# Editing an antibody against a Cro/CI family regulator

The target is a Cro/CI family transcriptional regulator from unclassified Caudoviricetes, or possibly one domain of it: MQALANGGKRTALKVFRVSRNMTQDDIAGATGVSRSTYALIEEGARGGRAKFWEALQNAFDLPDGEMYGLMKCNKQ

The starting binder is an antibody Fv: VH: EVQLVQSGAEVKKPGSSVKVSCKASGGSFSNNFINWVRQAPGQGLEWMGGILPAMGLTNYAQKFQGRVTITADESTSTAYMELSSLRSEDTAVYFCARLDNRRDSYLGIWGQGTMVTVSS VL: QSVLTQPPSASGTPGLRVTISCSGSSSIIGSLSINWYQHLPGTAPKLLIHSNNKRASGVPDRFSGSKSGTSASLAISGLQSEDEADYYCAAAEFSLPRTVFGGGTKLTVL

Predicted structure:
């Protein structure tokens, strides 16, 4: 599972995080990436490697359908 | 800078309802989760629930499930918390709060608080 | 009953150091950050420490935070009379989309 960057923000990913009252540092810690790396993924400046998305899915026990929504960037 | 401004103090009778408002300014409203936290006299801070306005997504603490209703009006950037069937132990200061995204800090942006007194 | 446990009170002498503990289950204190608030009744809680050990803007460096295992600590060095307040630890939770506050610690300064 891997996502591509298109420069658009990942609003669904931000919504997922903030609705759980989690900081970017919280998600970064849960997925084994730096806060700065997570911030770039959330901003859509990076696609994120498969390892990141798999760690996110496993940490929160998310179904594949929800994961695909979180990986989407906003349309440009 | 994001600010949260709450409605004024209220005095209510047992069995009635109260609706507290929290108006956001200086930043995005709809895609940020607005939390409600209270403190009764002599008690600790207690998370009640919150809302994500863009989706109408609510989460409630189990203790308040069935008595609290949290809503939002995107056109006015205002969240509301309504607590029904009030009892004297609901006397408290009620706060709205959210994450401070700029500083990546936890609940760092707080309203000024709204005192609700429940007395007969 | 709080899932984050703090002592209900603590005391310290001006100029000295005091610590306030916060403990909980590995599902809260494990990989998620612990945050600390100073609270004076009638006012909004003030964020002191976020991300386990990072001071919030404007917070003096005599406040510090740490986390080890299932325990976290707030330390206040050079204790001052204005530090007399209630202190809360707080965190998100993996299993439930909520915020958890500790029960609070009332700090008395001499």
């Amino acid at each position: 599972m891997q996502a591509l960057a298109n420069g658009g923000k990942r609003t669904a990913l931000k919504v997922f995080r903030v609705s759980r009252n989690m900081t970017q540092d919280d998600i970064a810690g849960a997925t084994g990436v730096s806060r700065s790396t997570y911030a770039l993924i959330e901003e859509g400046a990076r696609g994120g490697r498969a390892k990141f998305w798999e760690a996110l899915q496993n940490a929160f026990d998310l179904p594949d359908g929800e994961m695909y929504g979180l990986m989407k960037c906003n349309k440009q | 800078e994001v600010q949260l401004v709450q409605s004024g103090a209220e005095v209510k009778k047992p069995g009635s309802s109260v609706k507290v408002s929290c108006k956001a300014s200086g930043g995005s409203f709809s895609n940020n989760f607005i939390n409600w936290v209270r403190q009764a006299p002599g008690q600790g801070l207690e998370w009640m629930g919150g809302i994500l306005p863009a989706m109408g997504l609510t989460n409630y603490a189990q203790k308040f499930q069935g008595r609290v209703t949290i809503t939002a009006d995107e056109s006015t950037s205002t969240a509301y918390m309504e607590l029904s069937s009030l009892r004297s132990e609901d006397t408290a200061v009620y706060f709205c709060a959210r994450l401070d995204n700029r500083r990546d800090s936890y609940l760092g942006i707080w309203g000024q608080g709204t005192m609700v007194t429940v007395s007969s | 009953q709080s899932v984050l446990t703090q002592p209900p009170s603590a005391s310290g002498t001006p100029g000295l150091r005091v610590t306030i503990s916060c403990s909980g289950s590995s599902s809260i204190i494990g990989s998620l950050s612990i945050n600390w608030y100073q609270h004076l009744p009638g006012t909004a809680p003030k964020l002191l420490i976020h991300s386990n050990n990072k001071r919030a803007s404007g917070v003096p460096d005599r406040f510090s935070g740490s986390k080890s295992g299932t325990s976290a600590s707030l330390a206040i060095s050079g204790l001052q009379s204005e530090d007399e307040a209630d202190y809360y630890c707080a965190a998100a939770e993996f299993s439930l989309p909520r915020t958890v506050f500790g029960g609070g610690t009332k700090l008395t300064v001499l």

The site centers on a target helix bearing Val15, Val18, Ser19 and Arg20, the following loop of Asn21, Met22 and Thr23, and the helix bearing Asp26 and Ala30. Binder residues are always marked heavy or light, and unmarked residues are the target's. Numbering runs sequentially along each chain, without an antibody scheme.

Nothing here is measured experimentally; structures and binding effects alike are computational predictions. Each candidate is made from, and compared with, the best design so far, called the incumbent.

## Heavy F33H and heavy D104Q

Would heavy F33H with heavy D104Q make a stronger or a weaker binder? Much weaker, the prediction says. In the incumbent, heavy Phe33 rests on Val18 and Ser19, while heavy Asp104 hydrogen-bonds to the backbone of Gln24 and Asp25. The candidate cannot be placed reliably on the target, so its contacts are unknown.

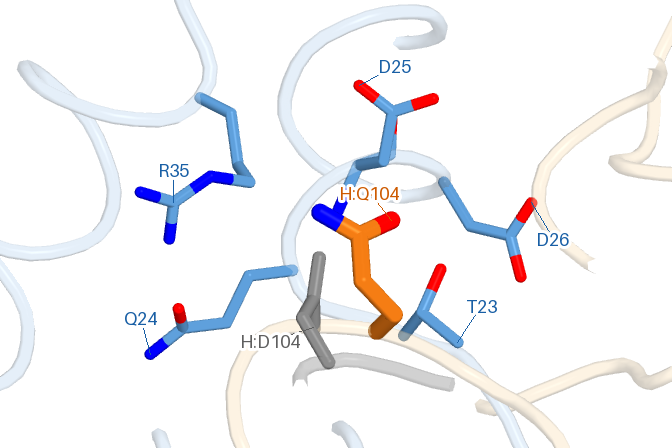
Heavy D104Q overlaid on the incumbent's pose, with the old side chain gray, the new one orange, and target residues including Gln24, Asp25 and Arg35 blue. These views use one predicted model apiece and draw its polar contacts as dashes; the description keeps to bonds found in a majority of the models.

## Heavy L52I and heavy L107H

What do heavy L52I and heavy L107H do to affinity? They are predicted to reduce it sharply. Heavy Leu52 lies against Val15, and heavy Leu107 only grazes Asn21. Histidine may be too polar for that leucine's surroundings, but no dependable complex emerges to confirm it.

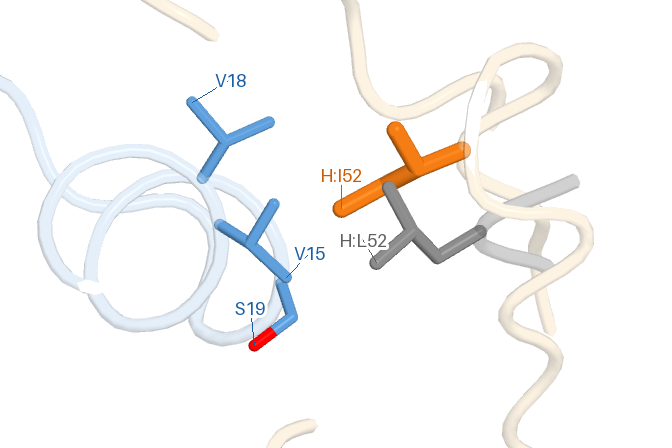
Heavy L52I beside Val15, Val18 and Ser19.

## Heavy N101D and light S33L

Do heavy N101D and light S33L hurt or help? They hurt modelled binding. Heavy Asp101 turns marginal contacts into salt bridges with Lys14 and Arg17. However, light Leu33 replaces hydrogen bonds to Asp26 with packing against Asp25 and Asp26, and light Leu32 loses Met22 and Asp26. Putting a greasy group beside two carboxylates may cost more than the salt bridges repay.

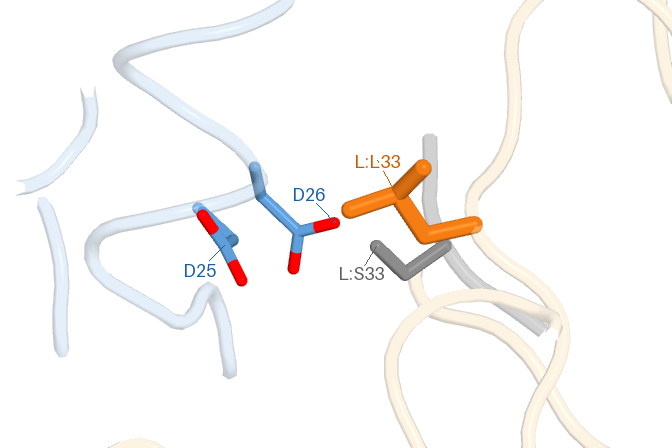
Light S33L beside Asp25 and Asp26.

## Heavy L107I and light P97L

Is the candidate with heavy L107I and light P97L stronger or weaker? Weaker, by prediction, and it sits differently on the target. Light Pro97 lies against Arg20, whereas light Leu97 meets Val15; heavy Ile107 loses the faint touch on Asn21. Proline's rigid ring may help shape its loop.

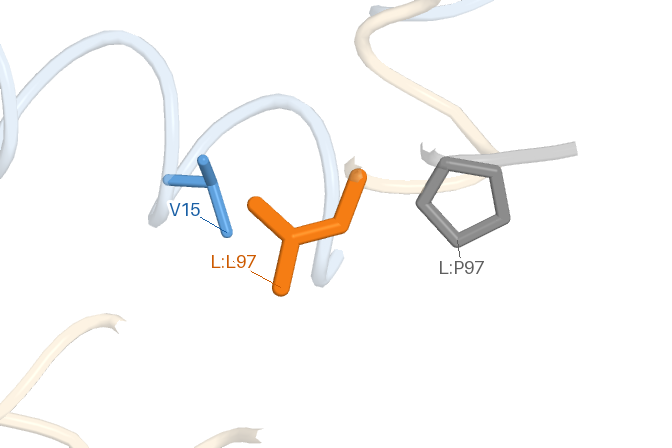
Light P97L near Val15, with the incumbent overlaid on the candidate's pose.

## Heavy D104E and light L32F

How does affinity respond to heavy D104E and light L32F? Computed affinity falls steeply, with no trustworthy binding arrangement. Heavy Asp104 fits against Thr23, Gln24 and Arg35, and light Leu32 against Met22 and Asp26. Both edits keep the general chemistry but add size, so crowding is a possible cause.

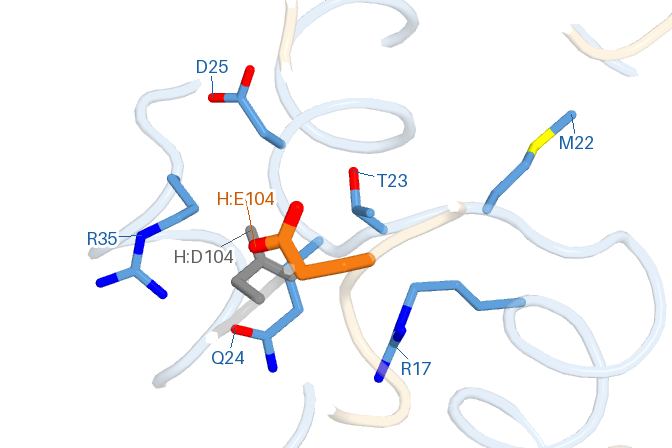
Heavy D104E overlaid on the incumbent's pose, near Thr23, Gln24, Asp25 and Arg35.

## Heavy D104M and light T99S

Do heavy D104M and light T99S help or hurt? They hurt predicted binding badly, leaving the complex unresolved. Methionine lacks the carboxylate that heavy Asp104 offers the target backbone. Serine keeps a hydroxyl like that of light Thr99, which bonds to Asn21, but either edit could be responsible.

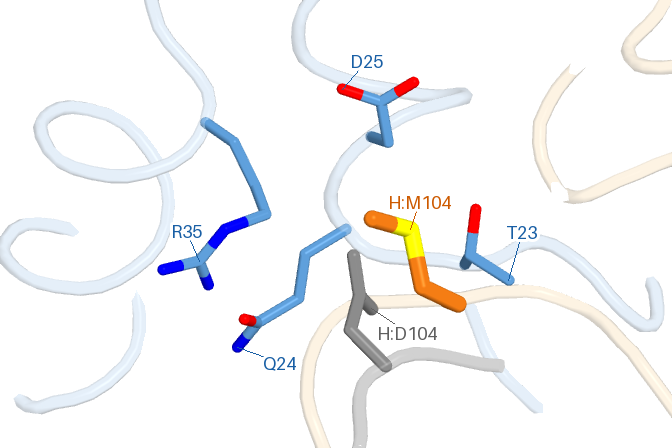
Heavy D104M overlaid on the incumbent's pose, near Gln24, Asp25 and Arg35.

## Heavy L52I and heavy Y106F

Would heavy L52I with heavy Y106F bind more strongly or more weakly? Far more strongly, the prediction says, and this candidate becomes the incumbent. Heavy Ile52 keeps Val15 and adds Ser19. Where heavy Tyr106 packs against Asn21 alone, heavy Phe106 also covers Val18, Met22 and Thr23. Elsewhere, heavy Phe33 gains Asn21, heavy Leu99 loses it, and heavy Asp104 releases Gln24. Shedding the hydroxyl may let the ring settle closer to the target loop, though the two edits' contributions cannot be separated.

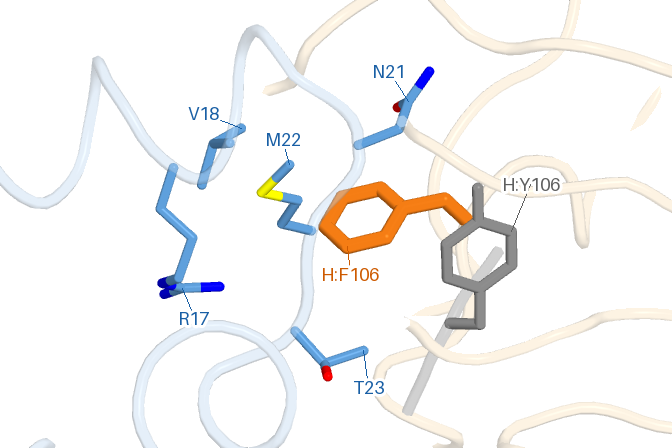
Heavy Y106F beside Val18, Asn21, Met22 and Thr23.

## Heavy L107I and light E93R

What do heavy L107I and light E93R do to affinity? They greatly reduce it in the model, and no convincing complex forms. Heavy Leu107 merely brushes Asn21, as light Glu93 does Arg20 and Met22, so lost contacts explain little. A new positive charge near Arg20 might be repelled.

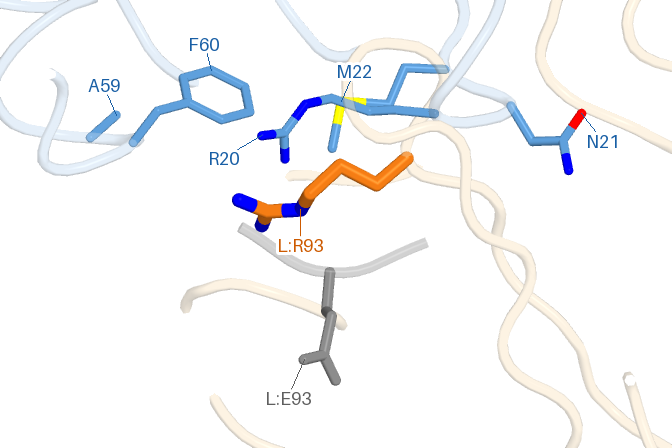
Light E93R overlaid on the incumbent's pose, near Arg20, Asn21 and Met22.

## Heavy F33I and heavy F106Y

Is binding helped or hurt by heavy F33I and heavy F106Y? It is predicted to suffer greatly, with no reliable placement. One edit removes the ring lying on Val18, Ser19 and Asn21. The other restores a hydroxyl to the ring covering Val18 and the target loop. Either could disturb the packing.

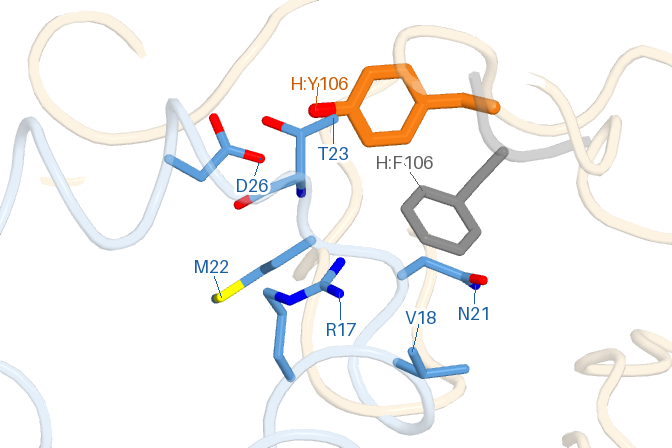
Heavy F106Y overlaid on the incumbent's pose, near Val18, Asn21, Met22 and Thr23.

## Heavy F106H and light S31E

Would heavy F106H with light S31E be stronger or weaker? Much weaker, as computed, and differently positioned. Heavy His106 holds none of the phenylalanine's contacts. Light Ser31 skims Asp26, Gly29 and Ala30, but light Glu31 meets Gly65 and Glu66 instead, suggesting a drift away from the site.

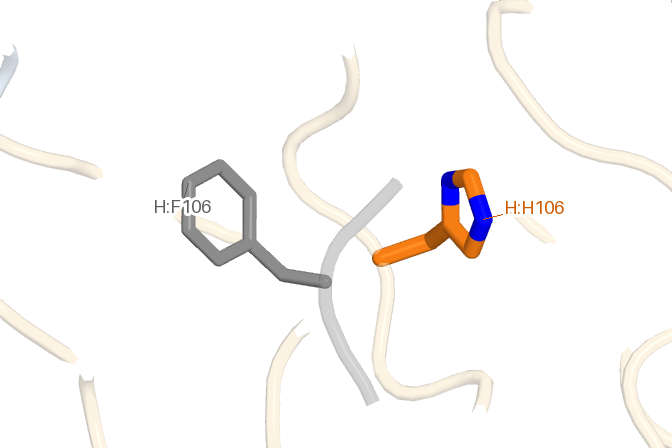
Heavy F106H, with the incumbent overlaid on the candidate's pose and no target residue close enough to draw.

## Heavy N35T and light F94W

What happens to affinity with heavy N35T and light F94W? Expected affinity drops a long way, and the geometry is uncertain. Heavy Asn35 hydrogen-bonds to Asn21, while light Phe94 nestles against Ala30, Ala59 and Phe60. Threonine may not reach its partner, or tryptophan may overfill that nonpolar patch.

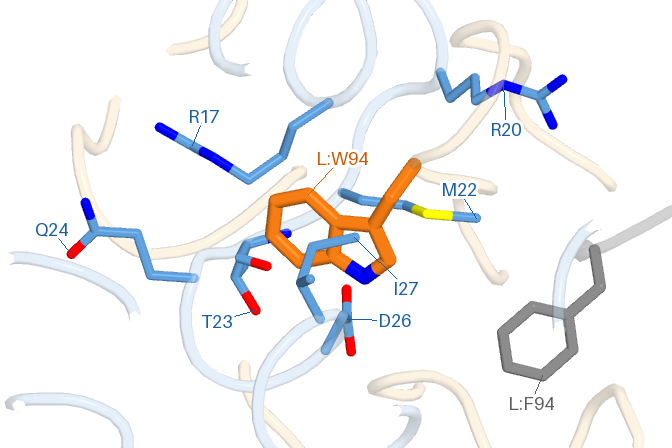
Light F94W overlaid on the incumbent's pose, near Arg20, Met22, Asp26 and Ile27.

## Heavy F33N and heavy L107I

Do heavy F33N and heavy L107I hurt or help? They help predicted binding, and both pass into a new incumbent. Heavy Phe33 only packs against the target, whereas heavy Asn33 hydrogen-bonds to Asn21 and the backbone of Val18 and Ser19, while still leaning on Val18. Heavy Ile107, like the leucine, hardly reaches Asn21.

Nearby, heavy Ile52 gains Val18, heavy Leu99 regains Asn21, and heavy Ser105 bonds to Arg17. Heavy Phe106 loses Asn21 and Met22, and heavy Asn59 loses its bond to the Ser19 backbone. An amide plausibly suits the exposed backbone at a helix end, although neither edit is tested alone.

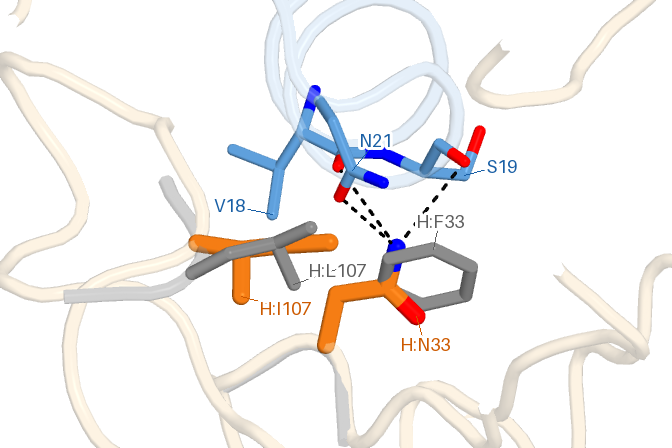
Heavy F33N and heavy L107I with Val18, Ser19 and Asn21.

## Heavy N31D and light L96T

Does heavy N31D with light L96T give a stronger or a weaker candidate? Neither; it is predicted to be about equivalent, so the incumbent stays. Before and after, heavy position 31 only grazes Val18 and light position 96 only grazes Arg20, which probably leaves little at stake.

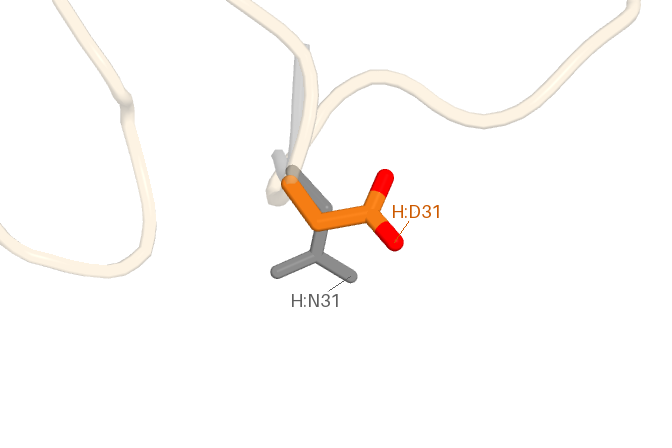
Heavy N31D, with no target residue close enough to draw.

## Heavy S105L and light L32R

What do heavy S105L and light L32R do to affinity? They cut modelled affinity severely, leaving no credible arrangement. Heavy Ser105 bonds to Arg17 and the Met22 backbone while touching Asn21, a space leucine may crowd. Arginine could in principle pair with Asp26, but may sacrifice light Leu32's packing against Met22.

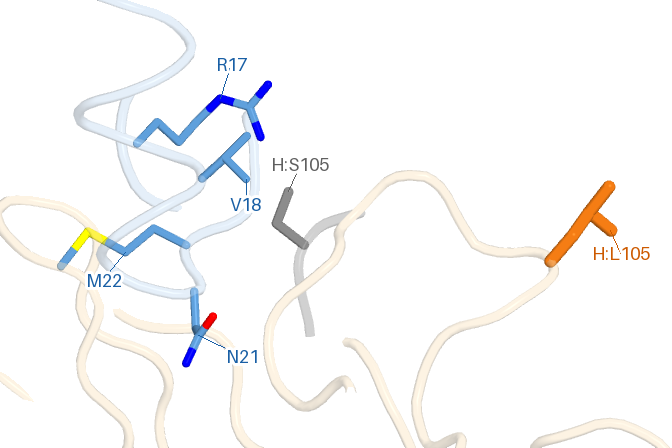
Heavy S105L overlaid on the incumbent's pose, near Arg17, Asn21 and Met22.

## Heavy N33I and light P97L

Do heavy N33I and light P97L help or hurt? They greatly hurt computed binding, and the binder shifts. Heavy Ile33 touches Ser19, but its side chain cannot make the asparagine's hydrogen bonds. Light Leu97 loses Arg20 and finds no lasting partner. Both losses may contribute.

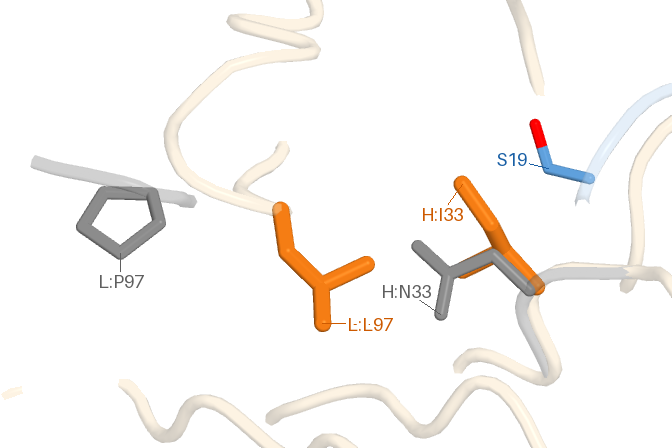
Heavy N33I and light P97L with Ser19, the incumbent overlaid on the candidate's pose.

## Light L32K and light P97L

Would light L32K with light P97L be stronger or weaker? Far weaker, by prediction, with no settled complex. The edits put light Leu32's contacts with Met22 and Asp26 at risk, along with light Pro97's contact with Arg20. Both positions have appeared in weaker candidates before, always alongside another edit.

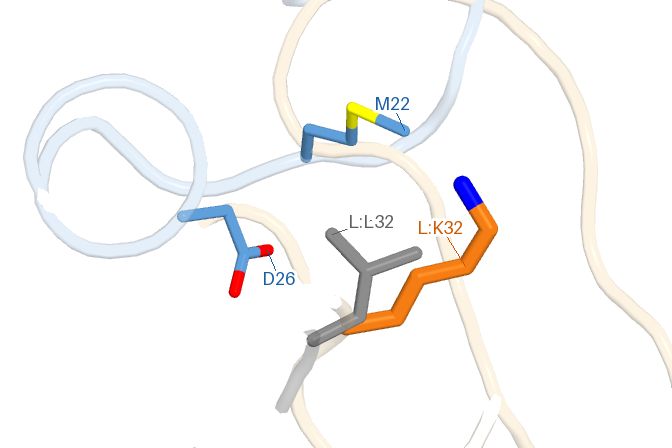
Light L32K overlaid on the incumbent's pose, near Met22 and Asp26.

## Light K54H and light R98Q

How do light K54H and light R98Q affect affinity? They leave predicted affinity about where it is, and neither is kept. Light position 54 has no lasting target contact with either side chain, and light position 98 just brushes Arg20 with both.

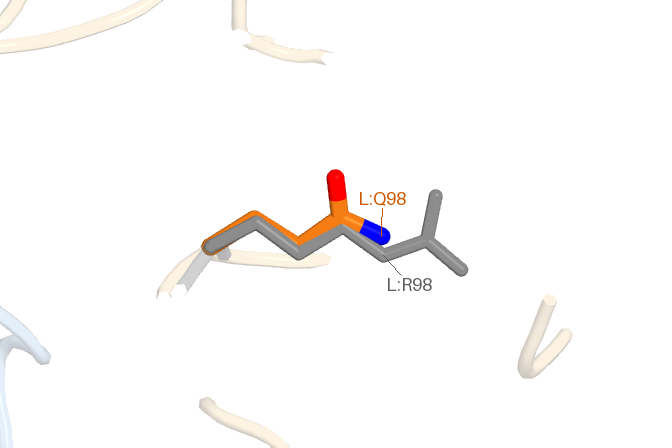
Light R98Q, with no target residue close enough to draw.

## Heavy S105A and light F94Y

Do heavy S105A and light F94Y hurt or help? Neither to any clear degree in the model, so the incumbent stands. Heavy Ala105 gives up the Arg17 bond, keeps Asn21 and the Met22 backbone bond, and adds Val18. Light Tyr94 reproduces the phenylalanine's contacts with Arg20, Ala30, Ala59 and Phe60. Small size may matter more than a hydroxyl at heavy position 105.

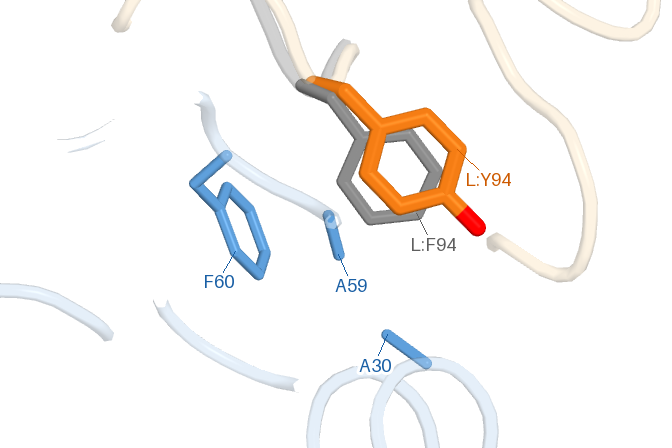
Light F94Y beside Ala30, Ala59 and Phe60.

## What this target wants from a binder

The best design carries heavy F33N, L52I, Y106F and L107I. It is predicted to bind far better than the start, with a confidently modelled interface.

Its sequence is: VH: EVQLVQSGAEVKKPGSSVKVSCKASGGSFSNNNINWVRQAPGQGLEWMGGIIPAMGLTNYAQKFQGRVTITADESTSTAYMELSSLRSEDTAVYFCARLDNRRDSFIGIWGQGTMVTVSS VL: QSVLTQPPSASGTPGLRVTISCSGSSSIIGSLSINWYQHLPGTAPKLLIHSNNKRASGVPDRFSGSKSGTSASLAISGLQSEDEADYYCAAAEFSLPRTVFGGGTKLTVL

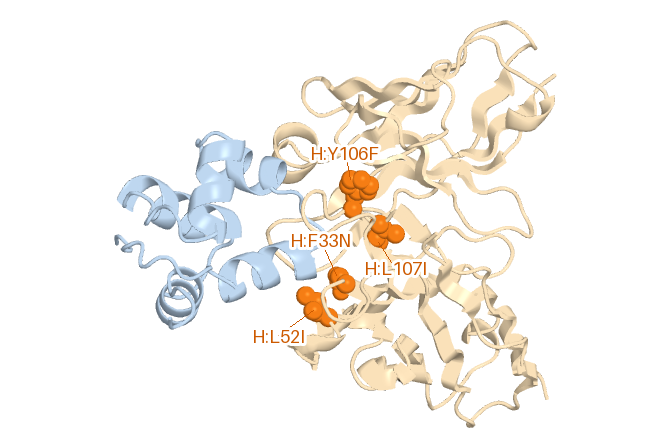
The whole final complex, target pale blue and binder pale orange, with side chains that differ from the start as orange spheres.

The predictions favor compact polar groups around Asn21: heavy Asn33, heavy Asn35 and light Thr99 all hydrogen-bond to it. Light Ser33 does the same for Asp26, while the backbone of heavy Arg102 and heavy Arg103 engages Arg17. A small residue at heavy position 105, serine or alanine, pairs its backbone with that of Met22.

Around these bonds, the predictions favor nonpolar packing: heavy Ile52 on Val18 and Ser19, heavy Met55 on Val15, heavy Leu99 on Asn21, light Leu32 and light Ala92 on Met22, and light Pro97 on Arg20. Phenylalanine or tyrosine at light position 94 covers Ala30, Ala59 and Phe60. Phenylalanine is also favored at heavy position 106, although it is not among the final design's main contacts.

Because the edits come in pairs, the warnings are tentative. The predictions disfavor replacing heavy Asp104 with a longer side chain or light Pro97 with leucine, placing positive charge at light positions 32 or 93, and putting isoleucine at heavy position 33. They also argue against leucine at light position 33 or heavy position 105, and tryptophan at light position 94.